The target is an N-acetyltransferase from Streptococcus.

Target sequence: MSVVKIRSQEPSDGPALFQLYAQQGWDSFSQELLEQLLTASHWLMLEQEGQIIGSARYLTDGLRTVYLCELLVKAEYRRQGYGSQLMAELRRRYPGLRIDLISGADIFYDSLKMTRRGMGYRSKPEI

Starting minibinder sequence: MKFIVLTVKSSNGEEVDIVYIVDENVKIEDLKPQMKKDAEEVIKEFKSDEGTTFEVKAEIYFIDSSTGTETPKGEYLFFNFKNN

Computed backbone of the complex, before any changes:
């Protein structure tokens, strides 16, 4: 039986995350940065047969808010409900906390009955 | 679809959850071999000294796909590892 699992991050996840992020075209995430983020953030990994097929990176104070930084599902695994299942697991782990994000996929988050709270703003770092 | 949530705890306070996404008709017993293997791997990474005990439990949660709301069904399975 080929079972899909959700689990927290492990130190060895860095190379697989780099490939997942690179597939998304997010080239600003070096492997070194992603390995540092494994310890500096919270993560849920979506895994099948030992392969990372998706992930959610988030921050939380544990009291009020979960901020979802990225939600990724490998292209060939999309539109199978895995994104919504990662969100469901976040809700299970943090009952009563709100989940905030800046959307790159409004239709998806609308389908989860999330409320639009306004425009998102981002200050870009200077180079 | 439903979640089967495997929780692995040590008497030292460490705890890890692993979630299995399965069809509604999959029984918790069908996953027992996989869950035991996964729990053993988690326990290897836990701090362990003389007297450390482990509790391993699997529980079913139903997921409302329209809201993503999880509700436990009250079904669970304990595993015996080392001290029980």
């Amino acid at each position: 039986m080929s079972v899909v699992k959700i689990r927290s991050q492990e130190p060895s996840d860095g190379p697989a995350l780099f490939q997942l992020y690179a597939q998304q075209g997010w080239d600003s995430f070096s492997q070194e940065l992603l390995e540092q983020l494994l310890t500096a953030s919270h993560w849920l990994m979506l895994e099948q047969e030992g392969q990372i097929i998706g992930s959610a990176r988030y921050l939380t104070d544990g009291l009020r808010t979960v901020y979802l930084c990225e939600l990724l599902v490998k292209a060939e695994y999309r539109r199978q409900g895995y994104g919504s299942q990662l969100m469901a697991e976040l809700r299970r782990r943090y009952p009563g906390l709100r989940i905030d994000l800046i959307s790159g996929a409004d239709i998806f988050y609308d389908s989860l009955k999330m409320t639009r709270r306004g425009m998102g703003y981002r200050s870009k770092p200077e180079i | 679809m439903k979640f089967i949530v495997l929780t692995v705890k040590s008497s030292n306070g460490e705890e890890v959850d692993i979630v299995y996404i399965v069809d509604e008709n999959v029984k918790i017993e069908d996953l027992k071999p996989q869950m035991k293997k996964d729990a053993e791997e988690v326990i290897k990474e836990f701090k362990s000294d003389e007297g450390t005990t482990f509790e391993v439990k699997a529980e079913i949660y139903f997921i409302d796909s329209s809201t993503g709301t999880e509700t436990p069904k009250g079904e669970y399975l304990f595993f015996n590892f080392k001290n029980n």

Every structure and binding effect described here was inferred by computation, and none was observed experimentally.

## Trial 1

The binder substitutions Tyr20→Lys and Val26→Ile greatly weakened predicted binding. Tyr20, on the second strand, had rested against the target's Val3 and Lys5, while loop residue Val26 had made no lasting contact. No reliable complex emerged, perhaps because an aromatic surface had given way to a positive charge beside the target's own lysine.

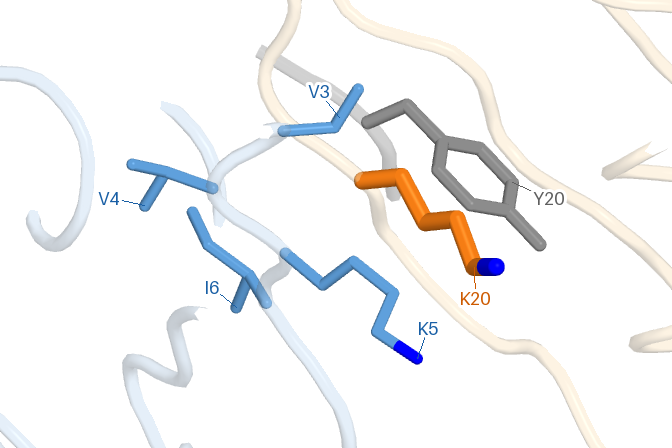
Tyr20→Lys laid onto the earlier pose near target Val3 and Lys5, with the old side chain gray, the new one orange and target residues blue. Here and below, any dashes link polar atoms that lie close in one sampled model; the text counts only contacts that most of the models share.

## Trial 2

Swapping in Val5→Ala and Glu70→Asp left a much weaker predicted binder. Val5, on the first strand, had leaned on the target's Arg92. Glu70, on the fourth, had touched target Ala88, Arg91 and Arg92 and hydrogen-bonded to the Arg92 backbone. Both shorter replacements only grazed Arg92, suggesting that this helix needed side chains with more reach.

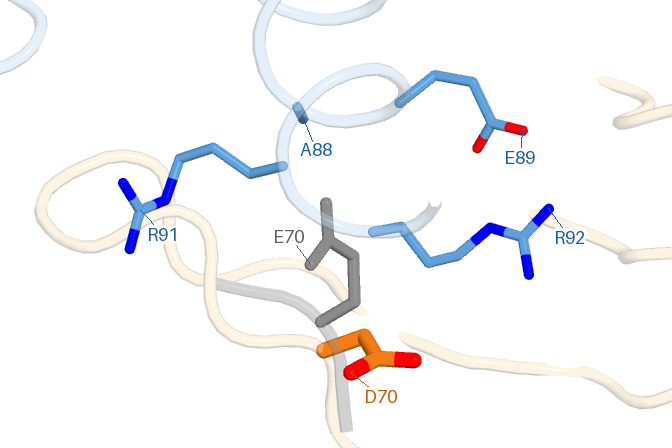
Glu70→Asp beside target Ala88, Glu89, Arg91 and Arg92.

## Trial 3

Once Val5→Glu and Tyr61→Leu were made, the modelled interaction was severely undermined. Val5 and the third strand's Tyr61 had both lain against the target's Arg92, and without them no dependable pose was found. Glutamate could in principle pair with arginine, but the lost packing may have mattered more.

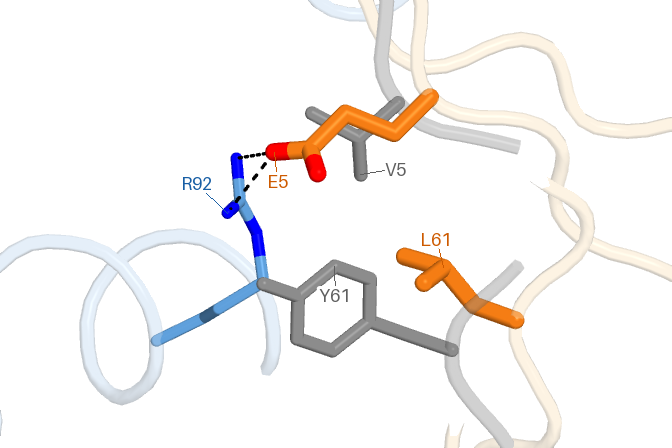
Val5→Glu and Tyr61→Leu with target Arg92.

## Trial 4

Val26→Met with Gly68→Asp weakened predicted binding. The methionine reached from its loop to the target's Met1, but Asp68, on the fourth strand, gave up glycine's faint contact with target Ala88 and Arg91. The binder's Phe3 also lost its hold on target Gln85, Ala88 and Glu89, which may have outweighed the gain.

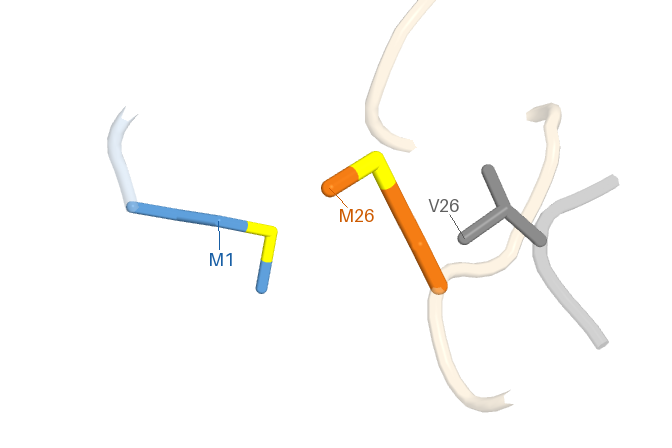
Val26→Met beside target Met1.

## Trial 5

Swapping in Phe3→Asn and Gly68→Val left an about equally good binder in the prediction. On the first strand, Asn3 traded the ring's broad packing for a hydrogen bond to the target's Gln85. Val68 meanwhile settled against target Met87, Ala88 and Leu112, so a nonpolar gain may have offset a loss. The starting design remained the template, the best so far.

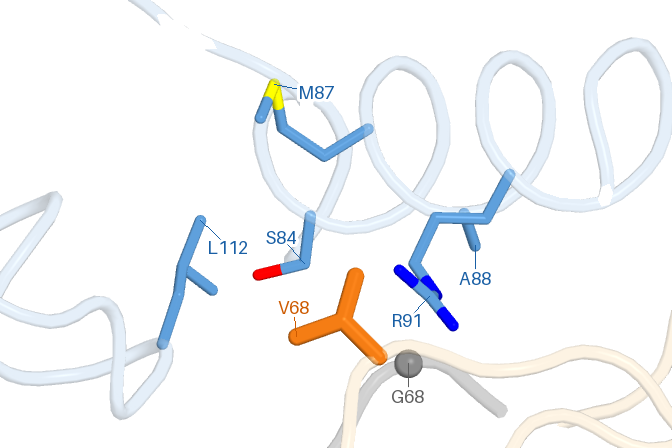
Gly68→Val among target Met87, Ala88 and Leu112.

## Trial 6

Once Asp17→Glu and Glu70→Val were made, the predicted interaction was strengthened. On the second strand, Glu17 kept aspartate's salt bridge to the target's Arg92, though it lost a backbone hydrogen bond to target Arg93 and approached the like-charged Glu89. Val70 still packed against target Ala88 and Arg92, suggesting that nonpolar contact could serve there without glutamate's hydrogen bond. Neither substitution could be credited alone, and both entered the template.

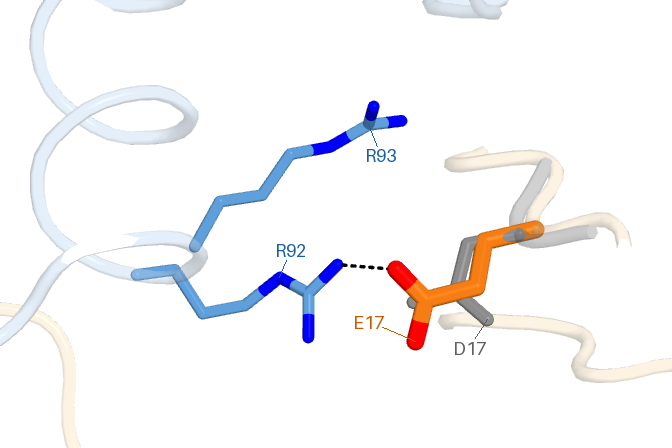
Asp17→Glu beside target Arg92 and Arg93.

## Trial 7

Ser65→Gly with Ser66→Glu had essentially no effect on predicted binding. In this binder loop, position 65 made no steady contact either way. Ser66 had brushed the target's Lys113, and Glu66 merely brushed Ser111 as well, forming no salt bridge. The template was kept.

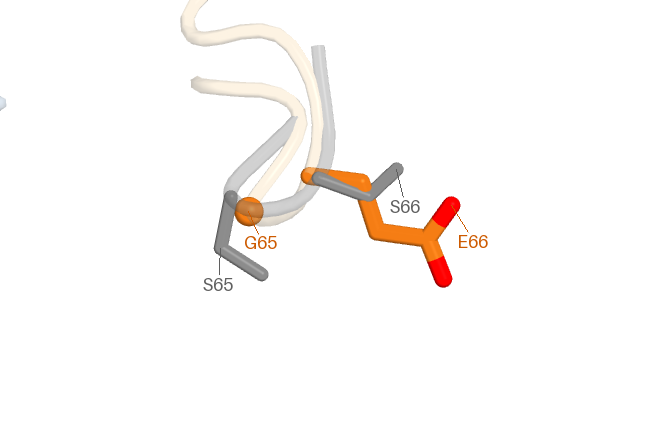
Ser65→Gly and Ser66→Glu, with no target residue close enough to be drawn.

## Trial 8

Swapping in Val19→Lys and Asp38→Trp left a far weaker predicted binder, with no credible pose. Val19, on the second strand, had paired backbones with the target's Ile6 and packed against Ile6 and Glu89. Asp38, on the first helix, had formed a salt bridge with target Lys5. Either crowding a long, charged side chain into the strand pairing or losing that bridge could have been responsible.

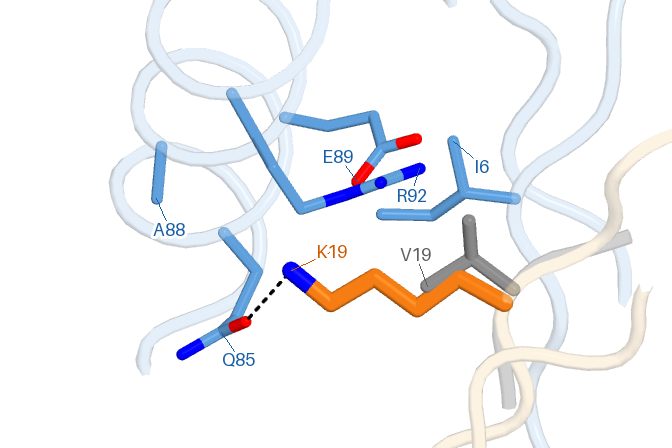
Val19→Lys near target Ile6, Glu89 and Arg92.

## Trial 9

Once Asp30→His and Ile63→Leu were made, the computed interaction was undermined. Position 30, on the first helix, stayed clear of the target. On the third strand, Ile63 had only skimmed target Ala88, whereas leucine packed against Ser84, Gln85 and Ala88. However, the binder's Phe3 lost target Ala88 and Glu89, and its Tyr61 lost Arg92, so the new contacts may have displaced more useful ones.

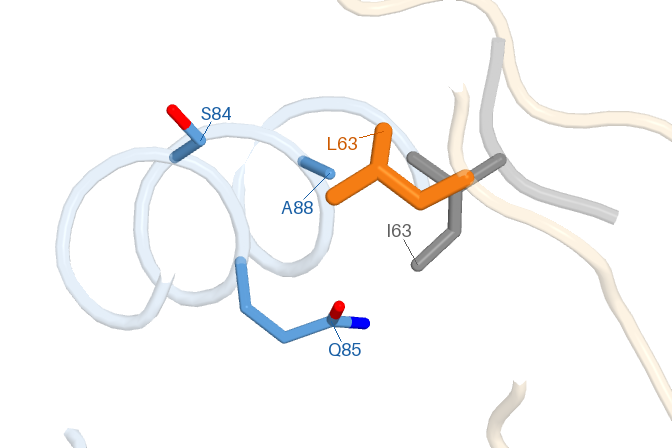
Ile63→Leu against target Ser84, Gln85 and Ala88.

## Trial 10

Tyr20→Arg with Gln34→His sharply weakened predicted binding, and no trustworthy pose remained. Gln34, on the first helix, had scarcely touched the target's Lys5. As in the first trial, the binder's tyrosine against target Val3 and Lys5 had become a cation, making that the likelier cause.

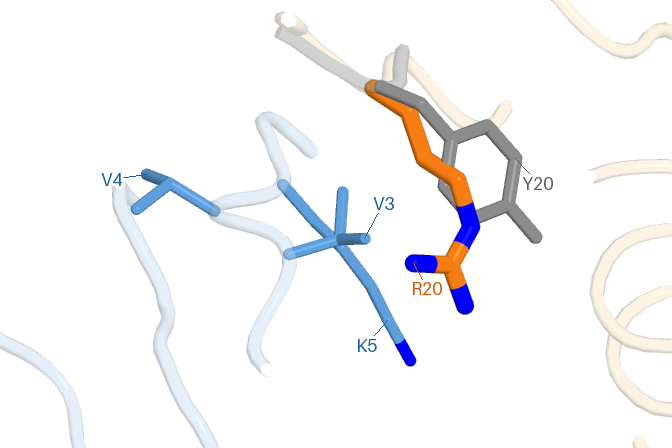
Tyr20→Arg laid onto the earlier pose beside target Val3, Val4 and Lys5.

## Trial 11

Swapping in Ile21→Lys and Gly68→Ser left a much poorer predicted binder that could not be placed with confidence. Ile21, on the second strand, had paired backbones with the target's Val4 and nestled against Ile6 and Gln85, whereas Gly68 had been marginal. Burying a charge in place of isoleucine was plausibly the greater cost.

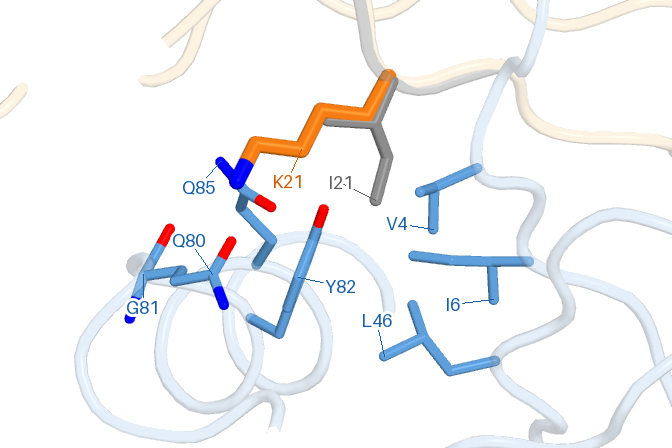
Ile21→Lys laid onto the earlier pose near target Val4, Ile6, Tyr82 and Gln85.

## Trial 12

Once Phe3→Tyr and Leu31→Lys were made, the predicted interaction was badly undermined. Tyr3 hydrogen-bonded to the target's Glu89 but lost phenylalanine's packing on Ile6, Gln85, Ala88 and Glu89. On the first helix, Lys31 pressed on target Val3, which leucine had only grazed. Both added polarity against nonpolar surfaces, a possible reason for the decline.

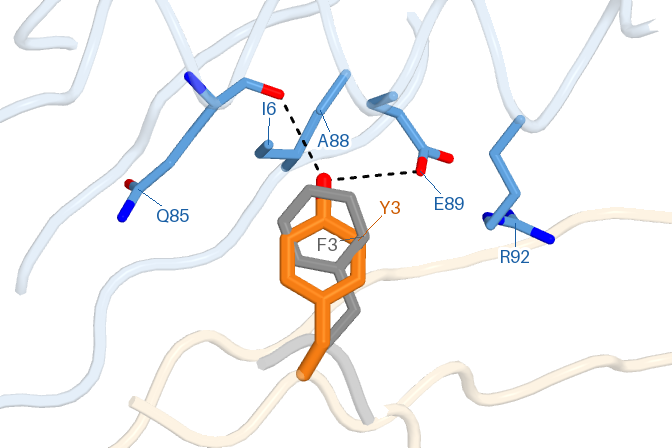
Phe3→Tyr near target Ile6, Gln85, Ala88 and Glu89.

## Trial 13

Val19→Thr with Glu41→Arg improved predicted binding. Threonine, branched like valine, kept the backbone pairing with the target's Ile6. It no longer packed on that residue, but its hydroxyl suited target Glu89, adding a hydrogen bond to the existing contact. The binder's Glu17 also regained the backbone bond to target Arg93 and formed a salt bridge with it. Position 41, on the first helix, made no steady contact before or after, though its charge reversal could have contributed. Both substitutions joined the template.

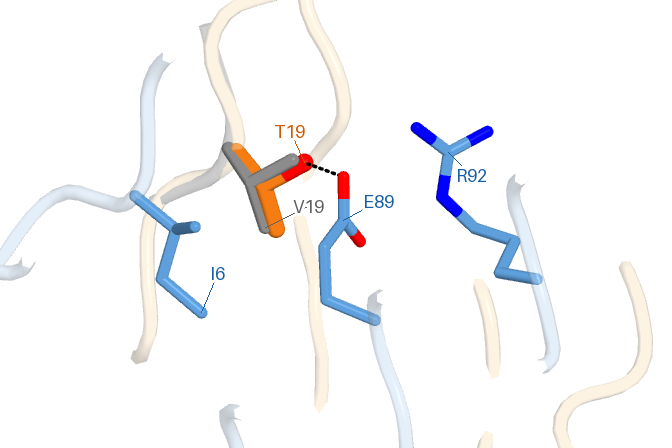
Val19→Thr beside target Ile6, Glu89 and Arg92.

## Trial 14

Swapping in Glu17→Thr and Ile21→Arg left a far weaker binder in the model. Thr17 offered only hydrogen bonds to the target's Arg92 and Arg93, where glutamate had made salt bridges. Arg21 kept the backbone pairing with target Val4 and bonded to the Gln80 backbone, but lost contact with Ile6. The new bonds apparently could not replace charge pairing and nonpolar packing.

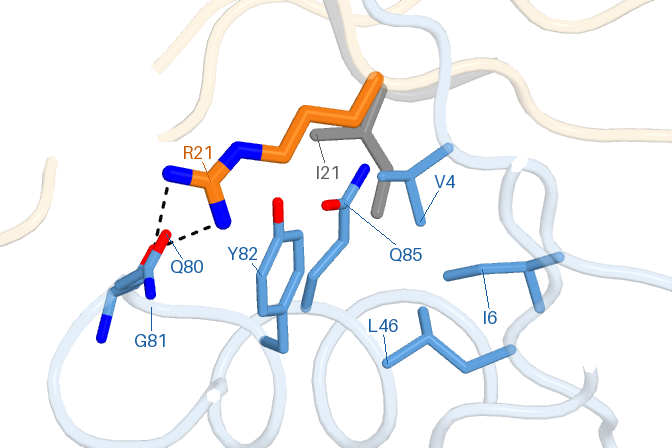
Ile21→Arg near target Val4, Ile6, Gln80, Tyr82 and Gln85.

## Trial 15

Once Phe3→Asn and Lys47→Asp were made, the predicted interaction was undermined. Loop position 47 had no stable target contact in either form. Asn3 again exchanged the ring's packing for a hydrogen bond to target Gln85, this time without Val68, consistent with that valine having compensated in the fifth trial.

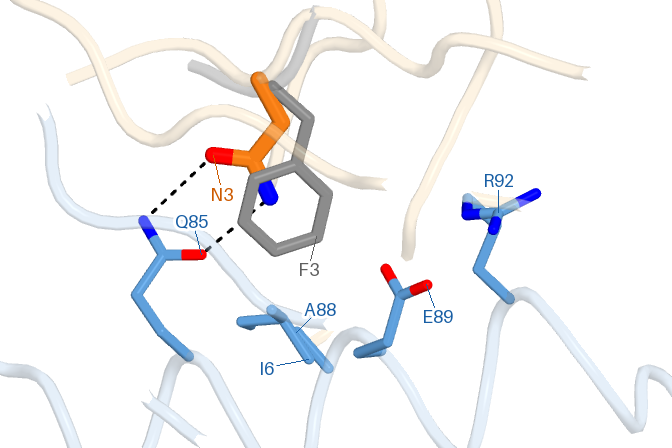
Phe3→Asn near target Gln85, Ala88 and Glu89.

## Trial 16

Ile18→Val with Gln34→His had no clear effect on predicted binding, and the template stood. On the second strand, valine lay against the target's Lys5 as isoleucine had. His34 packed on target Val3, where glutamine had only brushed Val3 and Lys5. Its tolerance here pointed further to Arg20 as the problem in the tenth trial.

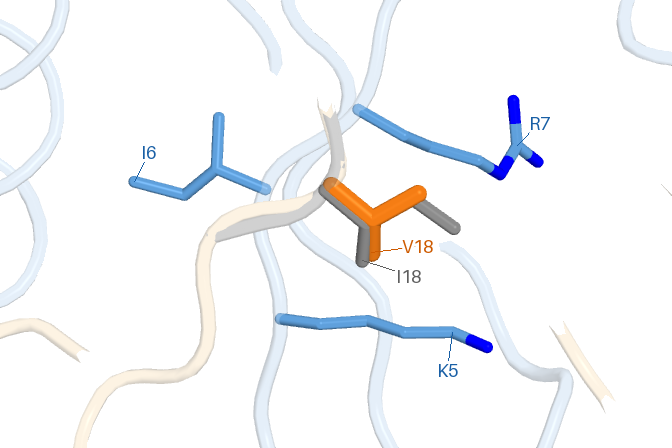
Ile18→Val beside target Lys5, Ile6 and Arg7.

## What the target wants

The best design came from the thirteenth trial and carried Asp17→Glu, Val19→Thr, Glu41→Arg and Glu70→Val. Its interface was modelled confidently, and its predicted binding was far better than at the start.

Final sequence: MKFIVLTVKSSNGEEVEITYIVDENVKIEDLKPQMKKDAERVIKEFKSDEGTTFEVKAEIYFIDSSTGTVTPKGEYLFFNFKNN

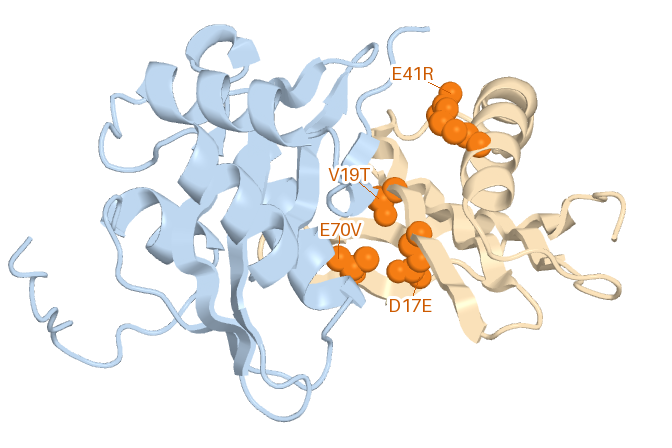
The final complex, with the target pale blue, the binder pale orange and side chains that differ from the start as orange spheres.

The predictions favored a binder strand pairing with the target's Val4 and Ile6, with a compact branched residue at 19, a nonpolar one at 21 and tyrosine at 20. Isoleucine or valine at 18 and aspartate at 38 met target Lys5. Along the target's helix, they favored phenylalanine at binder position 3, packing around Arg92 from Val5, Tyr61 and Val70, and an acid at 17 facing Arg92 and Arg93.

With the caution that substitutions always came in pairs, the predictions argued against positive charges at binder positions 19 to 21, smaller side chains around target Arg92, and new contacts gained at the expense of Phe3's packing.